# Binding a helical face of a GGDEF domain

An arginine stands out at one end of this site, offering both a positive charge and a long stem to pack against. Beside it runs a helix bearing exposed leucines. The target is a GGDEF domain-containing protein from an Acidobacteriota bacterium, and the binder was an 82-residue miniprotein.

Target sequence: MSFNILSRIPKLKRRARQAGAAEFRTIASALERTGVPTYRFSLAQFVSELGRARRYQRPLTVAVLGMEDELTFDGQARLARGGNGNGSHSVPPMQTVQLAFLLLGSILRDALRESDLVTFDPLGYQYIVLLAHSSKTEASRAVRRVQDLIVERSALHCRVGLAEFPTDGFTIADLVTKAREECQLPLSSTNGSWRE

Starting binder: MSIRLLGREMVRRMKKNEDKIGPGIGEVAEKLEEIVDDMTEEEFLEMANLFLKALEEGKVSEDELRKFQRVLERVRKRKRRR

Folding the sequences together gives this model.
């Protein structure tokens, strides 16, 4: 039987992902120390805030923010496959990516209200944010201001997805799922839907 | 991504985290602010790695402070030779 290169590709992806996961655990510890807990440990707070929003009939918005693909370990893996080694697409060192991502979380925490919950999700290399008492429109304004700060302070760009209770879902899980799906769409093309 | 902008933001975060890590990181931040735009990419990565480690540990040891100071001195000495 000939040795199939395709049968080895999943193993290489797993090793790269495992190496990135170890570095993720390091950044998660640093983020927790700076006041950005993991989403998993914050889920009870998210559920409590949703309960308040339901009880008092107030809007609540969940935002998911992630770095552009080339700055995540998943994006780095895709660039390595597609880069073909021509050298025009330089891959930043992992420590630079980690610092950039930590700075994003710190900027989010500083720029948002005390009542807003800012958490880190290591599974997606993303921030999951709860904006209490906020419609999607209000949340979009706040997140846009944060995006502008991030560009100003780092020249980095982030993707954003938003989901509003109750319009986009009735549970935290549904809201996070909806926001993650939107976060994966290209930002620059979302407002041009009439052209299609 | 801008190394200079990231360096300046790193200085801000060092100052903000002084209460959590200790006064040594604030002293490093003040000295770094004066030379942050003059660091090479390698020196930036050394500083960034040291800062990330300090955040993870929640403290800065005297040994780590000496590592910070060595990078700062390297940048200062290079500026003088110009």
């Amino acid at each position: 039987m000939s040795f199939n290169i395709l049968s080895r590709i999943p193993k290489l992806k797993r090793r790269a992902r495992q190496a990135g996961a170890a570095e993720f655990r390091t950044i998660a510890s640093a983020l927790e120390r700076t006041g950005v807990p993991t989403y998993r440990f914050s889920l009870a707070q998210f559920v409590s805030e949703l309960g308040r929003a339901r009880r008092y009939q107030r809007p609540l918005t969940v935002a998911v923010l992630g770095m552009e693909d080339e700055l995540t370990f998943d994006g780095q893996a895709r660039l390595a496959r597609g880069g073909n080694g021509n050298g025009s697409h330089s891959v930043p060192p992992m420590q630079t990516v980690q610092l950039a991502f930590l700075l994003l979380g710190s900027i989010l925490r500083d720029a948002l209200r005390e009542s807003d919950l800012v958490t880190f999700d290591p599974l997606g290399y993303q921030y999951i944010v709860l904006l209490a008492h906020s419609s999607k429109t209000e949340a979009s304004r706040a997140v846009r201001r944060v995006q502008d700060l991030i560009v100003e302070r780092s020249a980095l760009h982030c993707r954003v997805g938003l989901a509003e209770f109750p319009t986009d879902g009735f549970t935290i899980a549904d809201l996070v799922t909806k926001a993650r799906e939107e976060c994966q769409l290209p930002l620059s093309s979302t407002n041009g839907s009439w052209r299609e | 991504m801008s190394i200079r902008l990231l360096g300046r933001e790193m200085v801000r975060r060092m100052k903000k985290n002084e209460d959590k890590i200790g006064p040594g990181i604030g002293e490093v931040a003040e000295k770094l602010e004066e030379i942050v735009d003059d660091m090479t990419e390698e020196e930036f990565l050394e500083m960034a790695n040291l800062f990330l480690k300090a955040l993870e540990e929640g403290k800065v040891s005297e040994d780590e402070l000496r590592k910070f100071q060595r990078v700062l001195e390297r940048v200062r000495k290079r500026k003088r030779r110009r």

All structures, and all judgments of whether binding rose, fell or held, were computed rather than measured.

That arginine is the target's Arg153. The binder's first helix lay against it and the target's Leu103, while its third helix reached Leu99 and the region around Ala30. Each round mutated the best binder so far, called the reference. Below, mutated residues always belong to the binder and their contact partners to the target.

## The N-terminus and first helix

Round 1 introduced S2R and L5I. Ser2 had shared a backbone hydrogen bond with target Ser154, and Leu5 had packed against Arg153 and Ser154. The variant was predicted to be on par with the reference, which stayed. Arg2 rested on Ala155, Ile5 kept only Ser154, and binder Glu9 lost its salt bridge to Arg153. This end apparently tolerated some rearrangement.

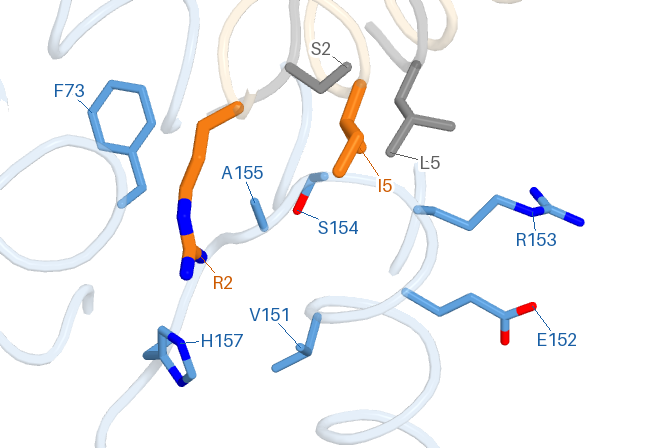
L5I and S2R near target Arg153, Ser154 and Ala155, with old side chains gray, new ones orange and target residues blue. The close-ups each come from a single predicted structure, whose polar contacts are dashed; some don't hold up in repeat predictions, and the text doesn't count them.

Round 2 combined G7R and R13F. Gly7 had no steady partner. Arg13 had lain on target Leu103 and Ser106 and paired with Asp110, but close to the like charge of Arg153. With these mutations, the binder was expected to bind more avidly, and both were carried forward. Phe13 covered Thr34, Leu102, Leu103 and Ser106, while Arg7 made no lasting contact. Burying leucines under a ring and relieving repulsion plausibly outweighed the lost salt bridge, although Arg7 may have contributed.

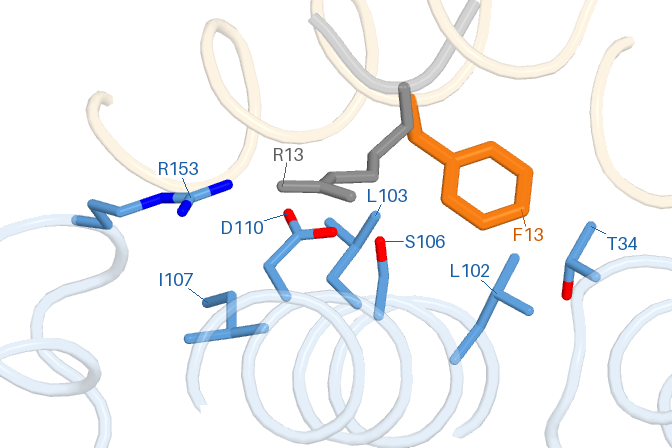
R13F among target Thr34, Leu102, Leu103, Ser106, Asp110 and Arg153.

Round 3 made I21V in the first helix and E73R in the fourth, where neither original residue had steadily touched the target. This variant was predicted to be a much stronger binder and became the reference. The new side chains also stayed off the target. Elsewhere, binder Met1 and Ser2 gained backbone hydrogen bonds to Ala155 and Ser154, and Met10 moved from Leu99 to Leu103. The effect was presumably indirect, and the contacts did not reveal its cause.

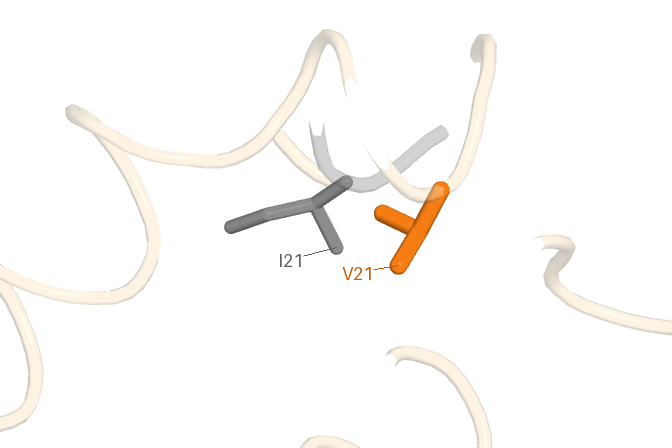
I21V, with the old binder laid onto the new pose and no target residue near enough to draw.

## Around the target's Arg153 and Leu103

Round 4 tried E9S and R12A. Glu9 had packed against target Leu103, Ile107 and Arg153 and formed a salt bridge with the last, while Arg12 had sat near that same positive charge. Predicted recognition of the target was far poorer, and the pair was dropped. Ser9 touched Leu103 and hydrogen-bonded to the Arg153 backbone, Ala12 had no partner, and both N-terminal backbone bonds disappeared. Removing a repulsion seemingly could not repay the loss of glutamate's reach and charge.

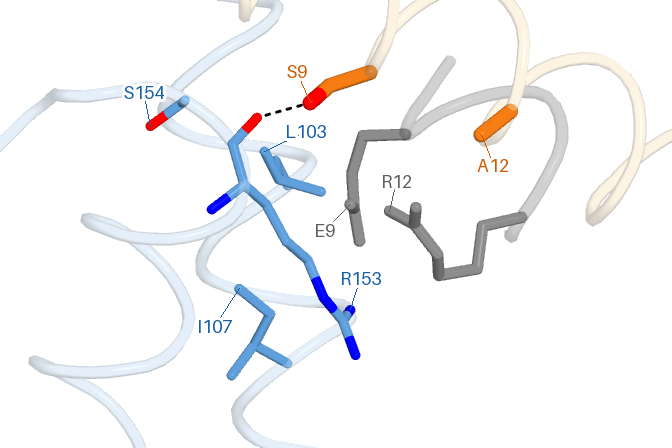
E9S and R12A beside target Leu103, Ile107, Arg153 and Ser154.

Round 5 paired F13I with K20R. Phe13 had spanned target Thr34, Leu102, Leu103 and Ser106, and Lys20 had leaned on Arg33 and Thr34. The modelled interface was much less stable, so neither was kept. Arg20 retained lysine's partners and hydrogen-bonded to the Arg33 backbone, but Ile13 reached only the two leucines. A short, branched side chain probably covered too little of this patch.

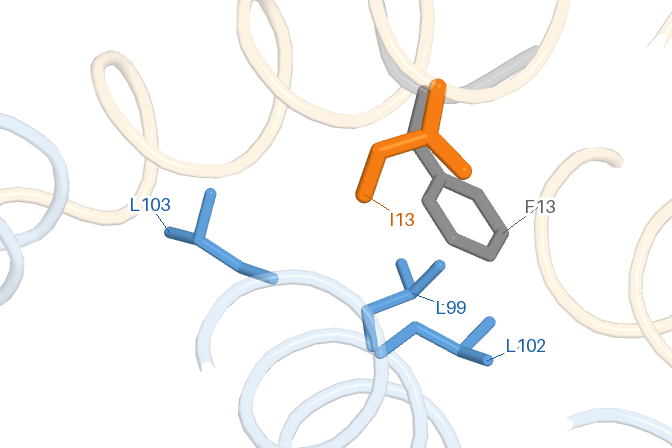
F13I near target Leu99, Leu102 and Leu103, with the old binder laid onto the new pose.

Round 6 brought L5D and E9A, replacing two residues that had packed on target Arg153, one of them its salt-bridge partner. The result was likely a far poorer binder than the reference and was set aside. Asp5 touched only Ser154, and Ala9 merely grazed the surface. A new acid nearby did not restore the bridge, and lost packing around the arginine probably added to the cost.

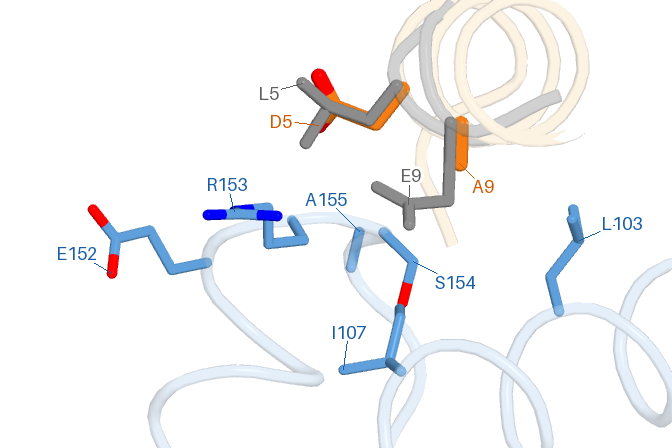
E9A and L5D near target Leu103, Ile107, Arg153 and Ser154.

Round 7 tested F13K and L52F. Phe13 had covered the target's Leu102 and Leu103, and Leu52, in the third helix, had touched Thr26. The binder was predicted to bind much less avidly, leaving the reference in place. Phe52 found Ala30, Leu99 and Leu102. Lys13 hydrogen-bonded to Ser106 and paired with Asp110, but left the leucines and approached Arg153. As with the original arginine, a positive charge seemed a poor substitute for the ring.

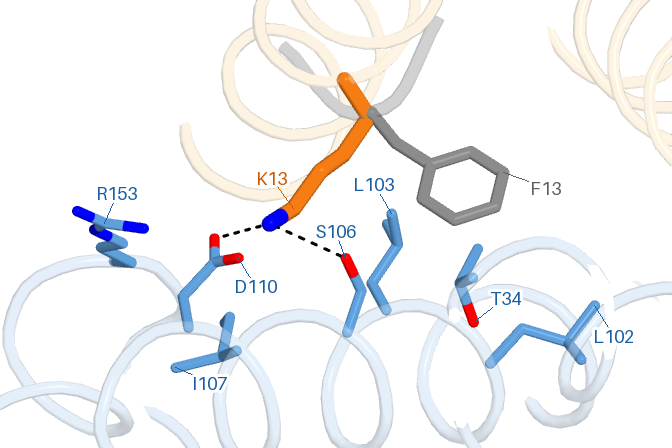
F13K among target Leu102, Leu103, Ser106, Asp110 and Arg153.

Round 8 made L6H and E56L. Leu6 had nestled against target Ala100 and Leu103, and Glu56 against Ser29. The variant was computed to be a far weaker binder and was discarded. The binder shifted on the target, with His6 meeting Arg153 and Leu56 meeting Ile27. A polar ring may have suited leucine's nonpolar seat badly, though the movement made blame hard to assign.

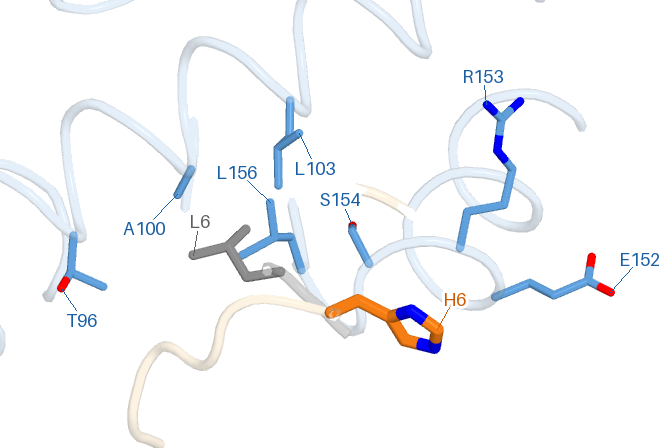
L6H near target Ala100, Leu103, Arg153 and Ser154.

Round 9 combined R12E and K20Y. Arg12 had been close to target Arg153, and Lys20 had rested on Arg33 and Thr34. Recognition was predicted to be much poorer, and the reference stood. The pose moved again. Glu12 gained no steady partner, so the charge reversal produced no salt bridge, while Tyr20 hydrogen-bonded to Ser29 and gave up Thr34. Its bulk may have helped displace the helix.

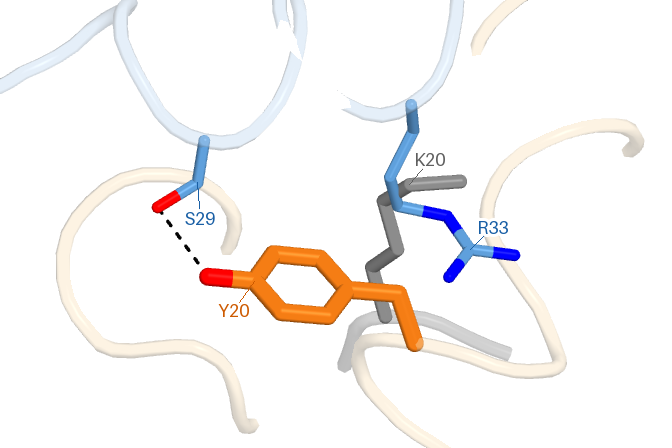
K20Y beside target Ser29 and Arg33, with the old binder laid onto the new pose.

Round 10 introduced E9D and A48N. Glu9 had reached target Leu103, Ile107 and Arg153, and Ala48 had sat on Leu99. The interface was far less stable in the prediction, and both were rejected. Asp9 kept the salt bridge but lost Ile107, and Asn48 put a polar amide against Leu99. Either the shorter reach or that mismatch could have been responsible; preserving the charge pair was not enough.

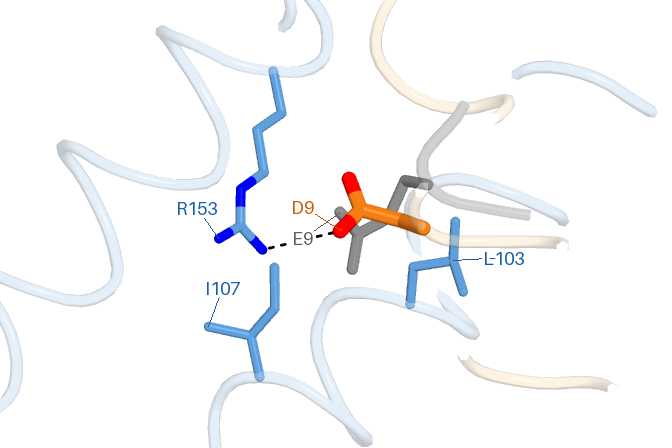
E9D beside target Leu103, Ile107 and Arg153.

## The central leucines and their neighbors

Round 11 tried S2Q and F13L. Ser2 had bonded through its backbone to target Ser154, and Phe13 had stretched from Thr34 to Ser106. This was predicted to be a poorer binder and was not adopted. Gln2 had no steady contact, and Leu13 held only Leu102 and Leu103. Leucine preserved the nonpolar character but apparently lacked the ring's breadth.

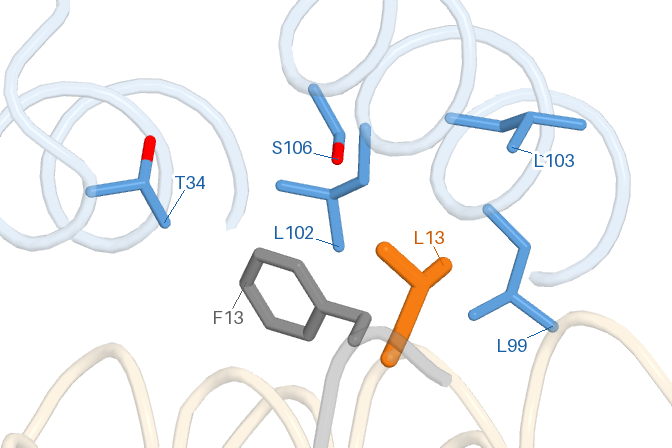
F13L facing target Thr34, Leu102, Leu103 and Ser106.

Round 12 paired L6G with E9F. Both old residues had touched target Leu103, with Leu6 also on Ala100 and Glu9 on Ile107 and Arg153. The binder was expected to bind far less avidly, so the reference remained. Phe9 kept glutamate's packing partners without the salt bridge, and Gly6 scarcely brushed the target. Glycine probably left a gap and may also have loosened the helix.

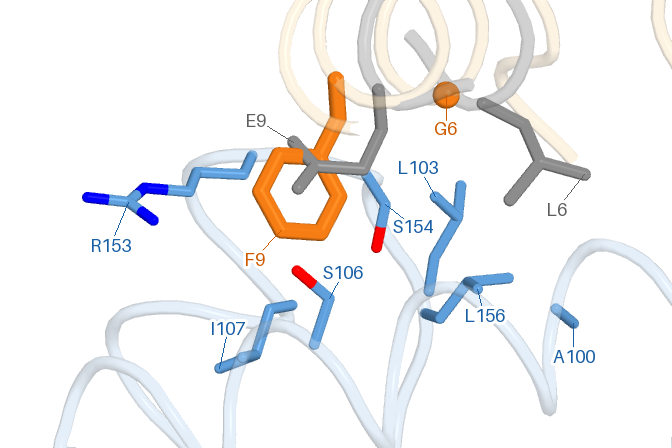
E9F and L6G near target Ala100, Leu103, Ile107 and Arg153.

Round 13 made L6F and F13L, exchanging the side chains of two residues that had shared target Leu103. The variant was modelled as a much weaker binder and was dropped. Phe6 reached the target's Phe73, Leu99, Ala100, Leu103 and Leu156, but the pose shifted, and Leu13 again held just the two leucines. The ring may have been too bulky at position 6, despite its wider contacts.

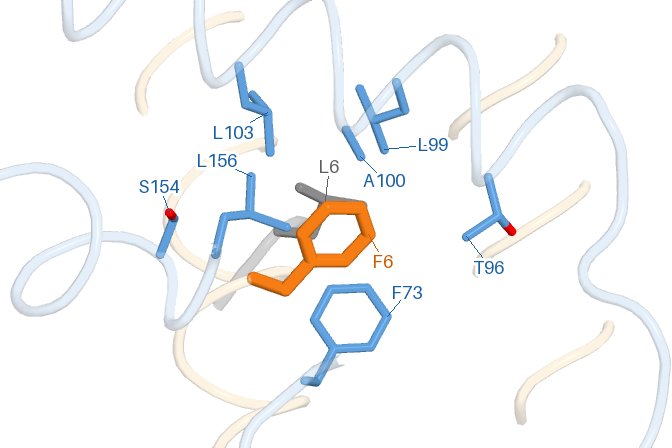
L6F among target Phe73, Leu99, Ala100, Leu103 and Leu156.

## The leucine patch and the third helix

Round 14 tested F13Q and L45E. Phe13 had covered the leucine patch, and Leu45 had packed against target Gln95. Computed recognition was far poorer, and neither mutation survived. Gln13 touched only Leu102, while Glu45 lay against Pro93. Both placed polar groups on nonpolar surface, which probably cost desolvation without supplying hydrogen-bond partners.

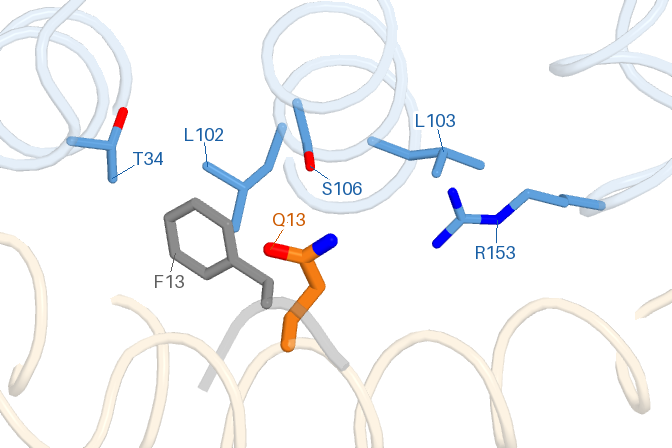
F13Q near target Thr34, Leu102, Leu103 and Ser106.

Round 15 combined F13L with E56L. Phe13 had reached target Thr34 and Ser106 as well as the leucines, and Glu56 had touched Ser29. The interface was predicted to be less stable, and the reference was retained. Leu56 spread over Thr26, Ser29 and Ala30, with a backbone hydrogen bond to Arg33. Those additions apparently did not offset the smaller footprint of Leu13.

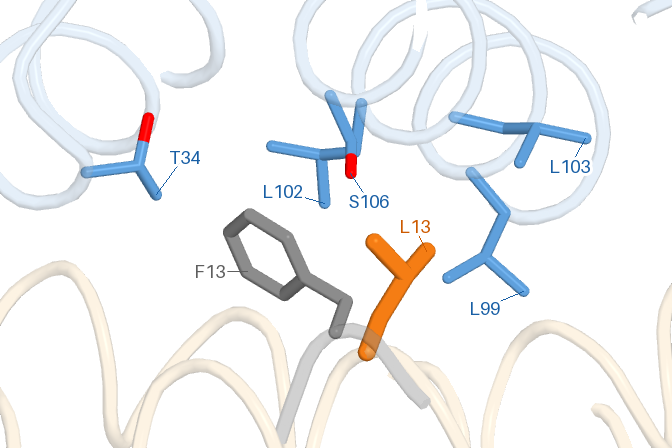
F13L beside target Thr34, Leu99, Leu102, Leu103 and Ser106.

Round 16 joined F13L to L45Q, altering the residues on the leucine patch and on target Gln95. The outcome was likely a poorer binder, and it was not kept. Gln45 hydrogen-bonded to Thr96, but Leu13 once more missed Thr34 and Ser106. Similar declines with different companion mutations pointed to the missing ring as the common cause.

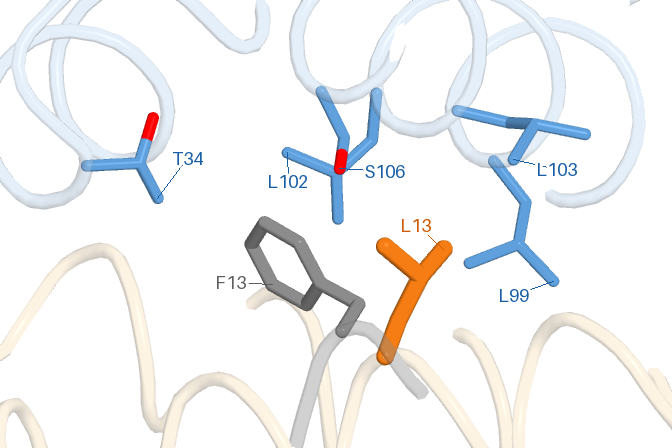
F13L against target Leu102 and Leu103, with Thr34 and Ser106 nearby.

Round 17 introduced N49S and G58Q. Asn49 had only grazed target Gln95, and Gly58, in a loop, had just brushed Arg33. The binder was predicted to bind about as before, so the reference was unchanged. Ser49 had no steady contact, and Gln58 packed on Arg33. These positions at the rim seemed to contribute little.

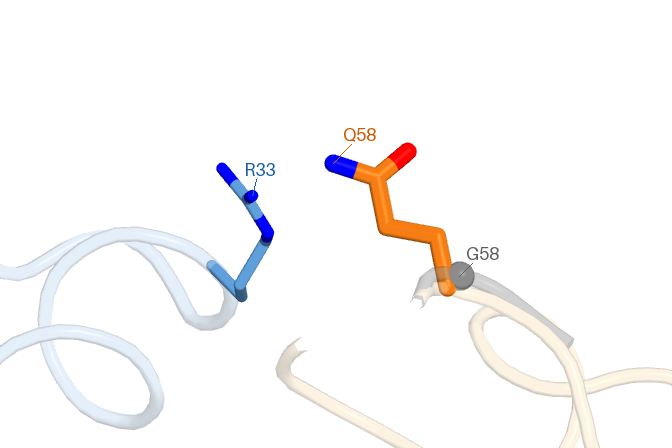
G58Q beside target Arg33.

## What the target wants

The best design was that of round 3, carrying G7R, R13F, I21V and E73R. It had a confidently modelled interface and was predicted to bind far better than the start.

Final binder: MSIRLLRREMVRFMKKNEDKVGPGIGEVAEKLEEIVDDMTEEEFLEMANLFLKALEEGKVSEDELRKFQRVLRRVRKRKRRR

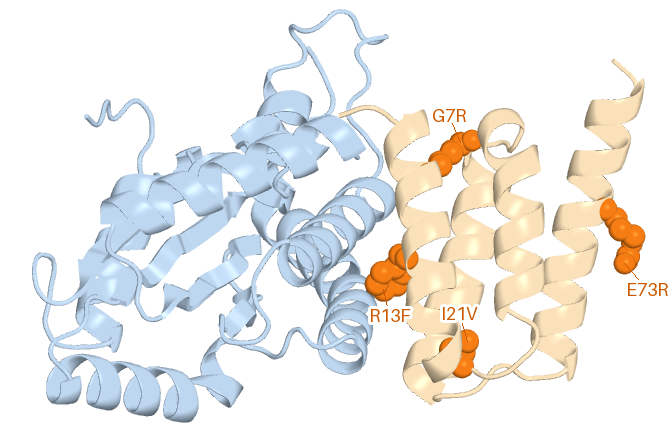
The final complex, with the target pale blue, the binder pale orange and side chains that differ from the start as orange spheres.

Because mutations came in pairs, the preferences at single positions are inferences. The predictions most clearly favor phenylalanine at binder position 13, broad enough to cover target Leu102 and Leu103 while reaching Thr34 and Ser106. They also favor glutamate at position 9, combining a charge for Arg153 with the length to reach Ile107, and leucine at position 6, fitted against Ala100 and Leu103.

Around this core, the favored model had the binder's N-terminal backbone bonded to target Ser154 and Ala155, binder Lys16 paired with Asp110, and binder Ala48 and Leu55 resting on Leu99 and Ala30. Val21 and Arg73 in the binder were favored together despite making no steady contact.

The predictions argue against smaller or charged residues at 13, shortening or neutralizing the side chain at 9, and putting glycine or a ring at 6. Added hydrogen bonds and salt bridges did not appear to compensate for uncovering the target's leucines.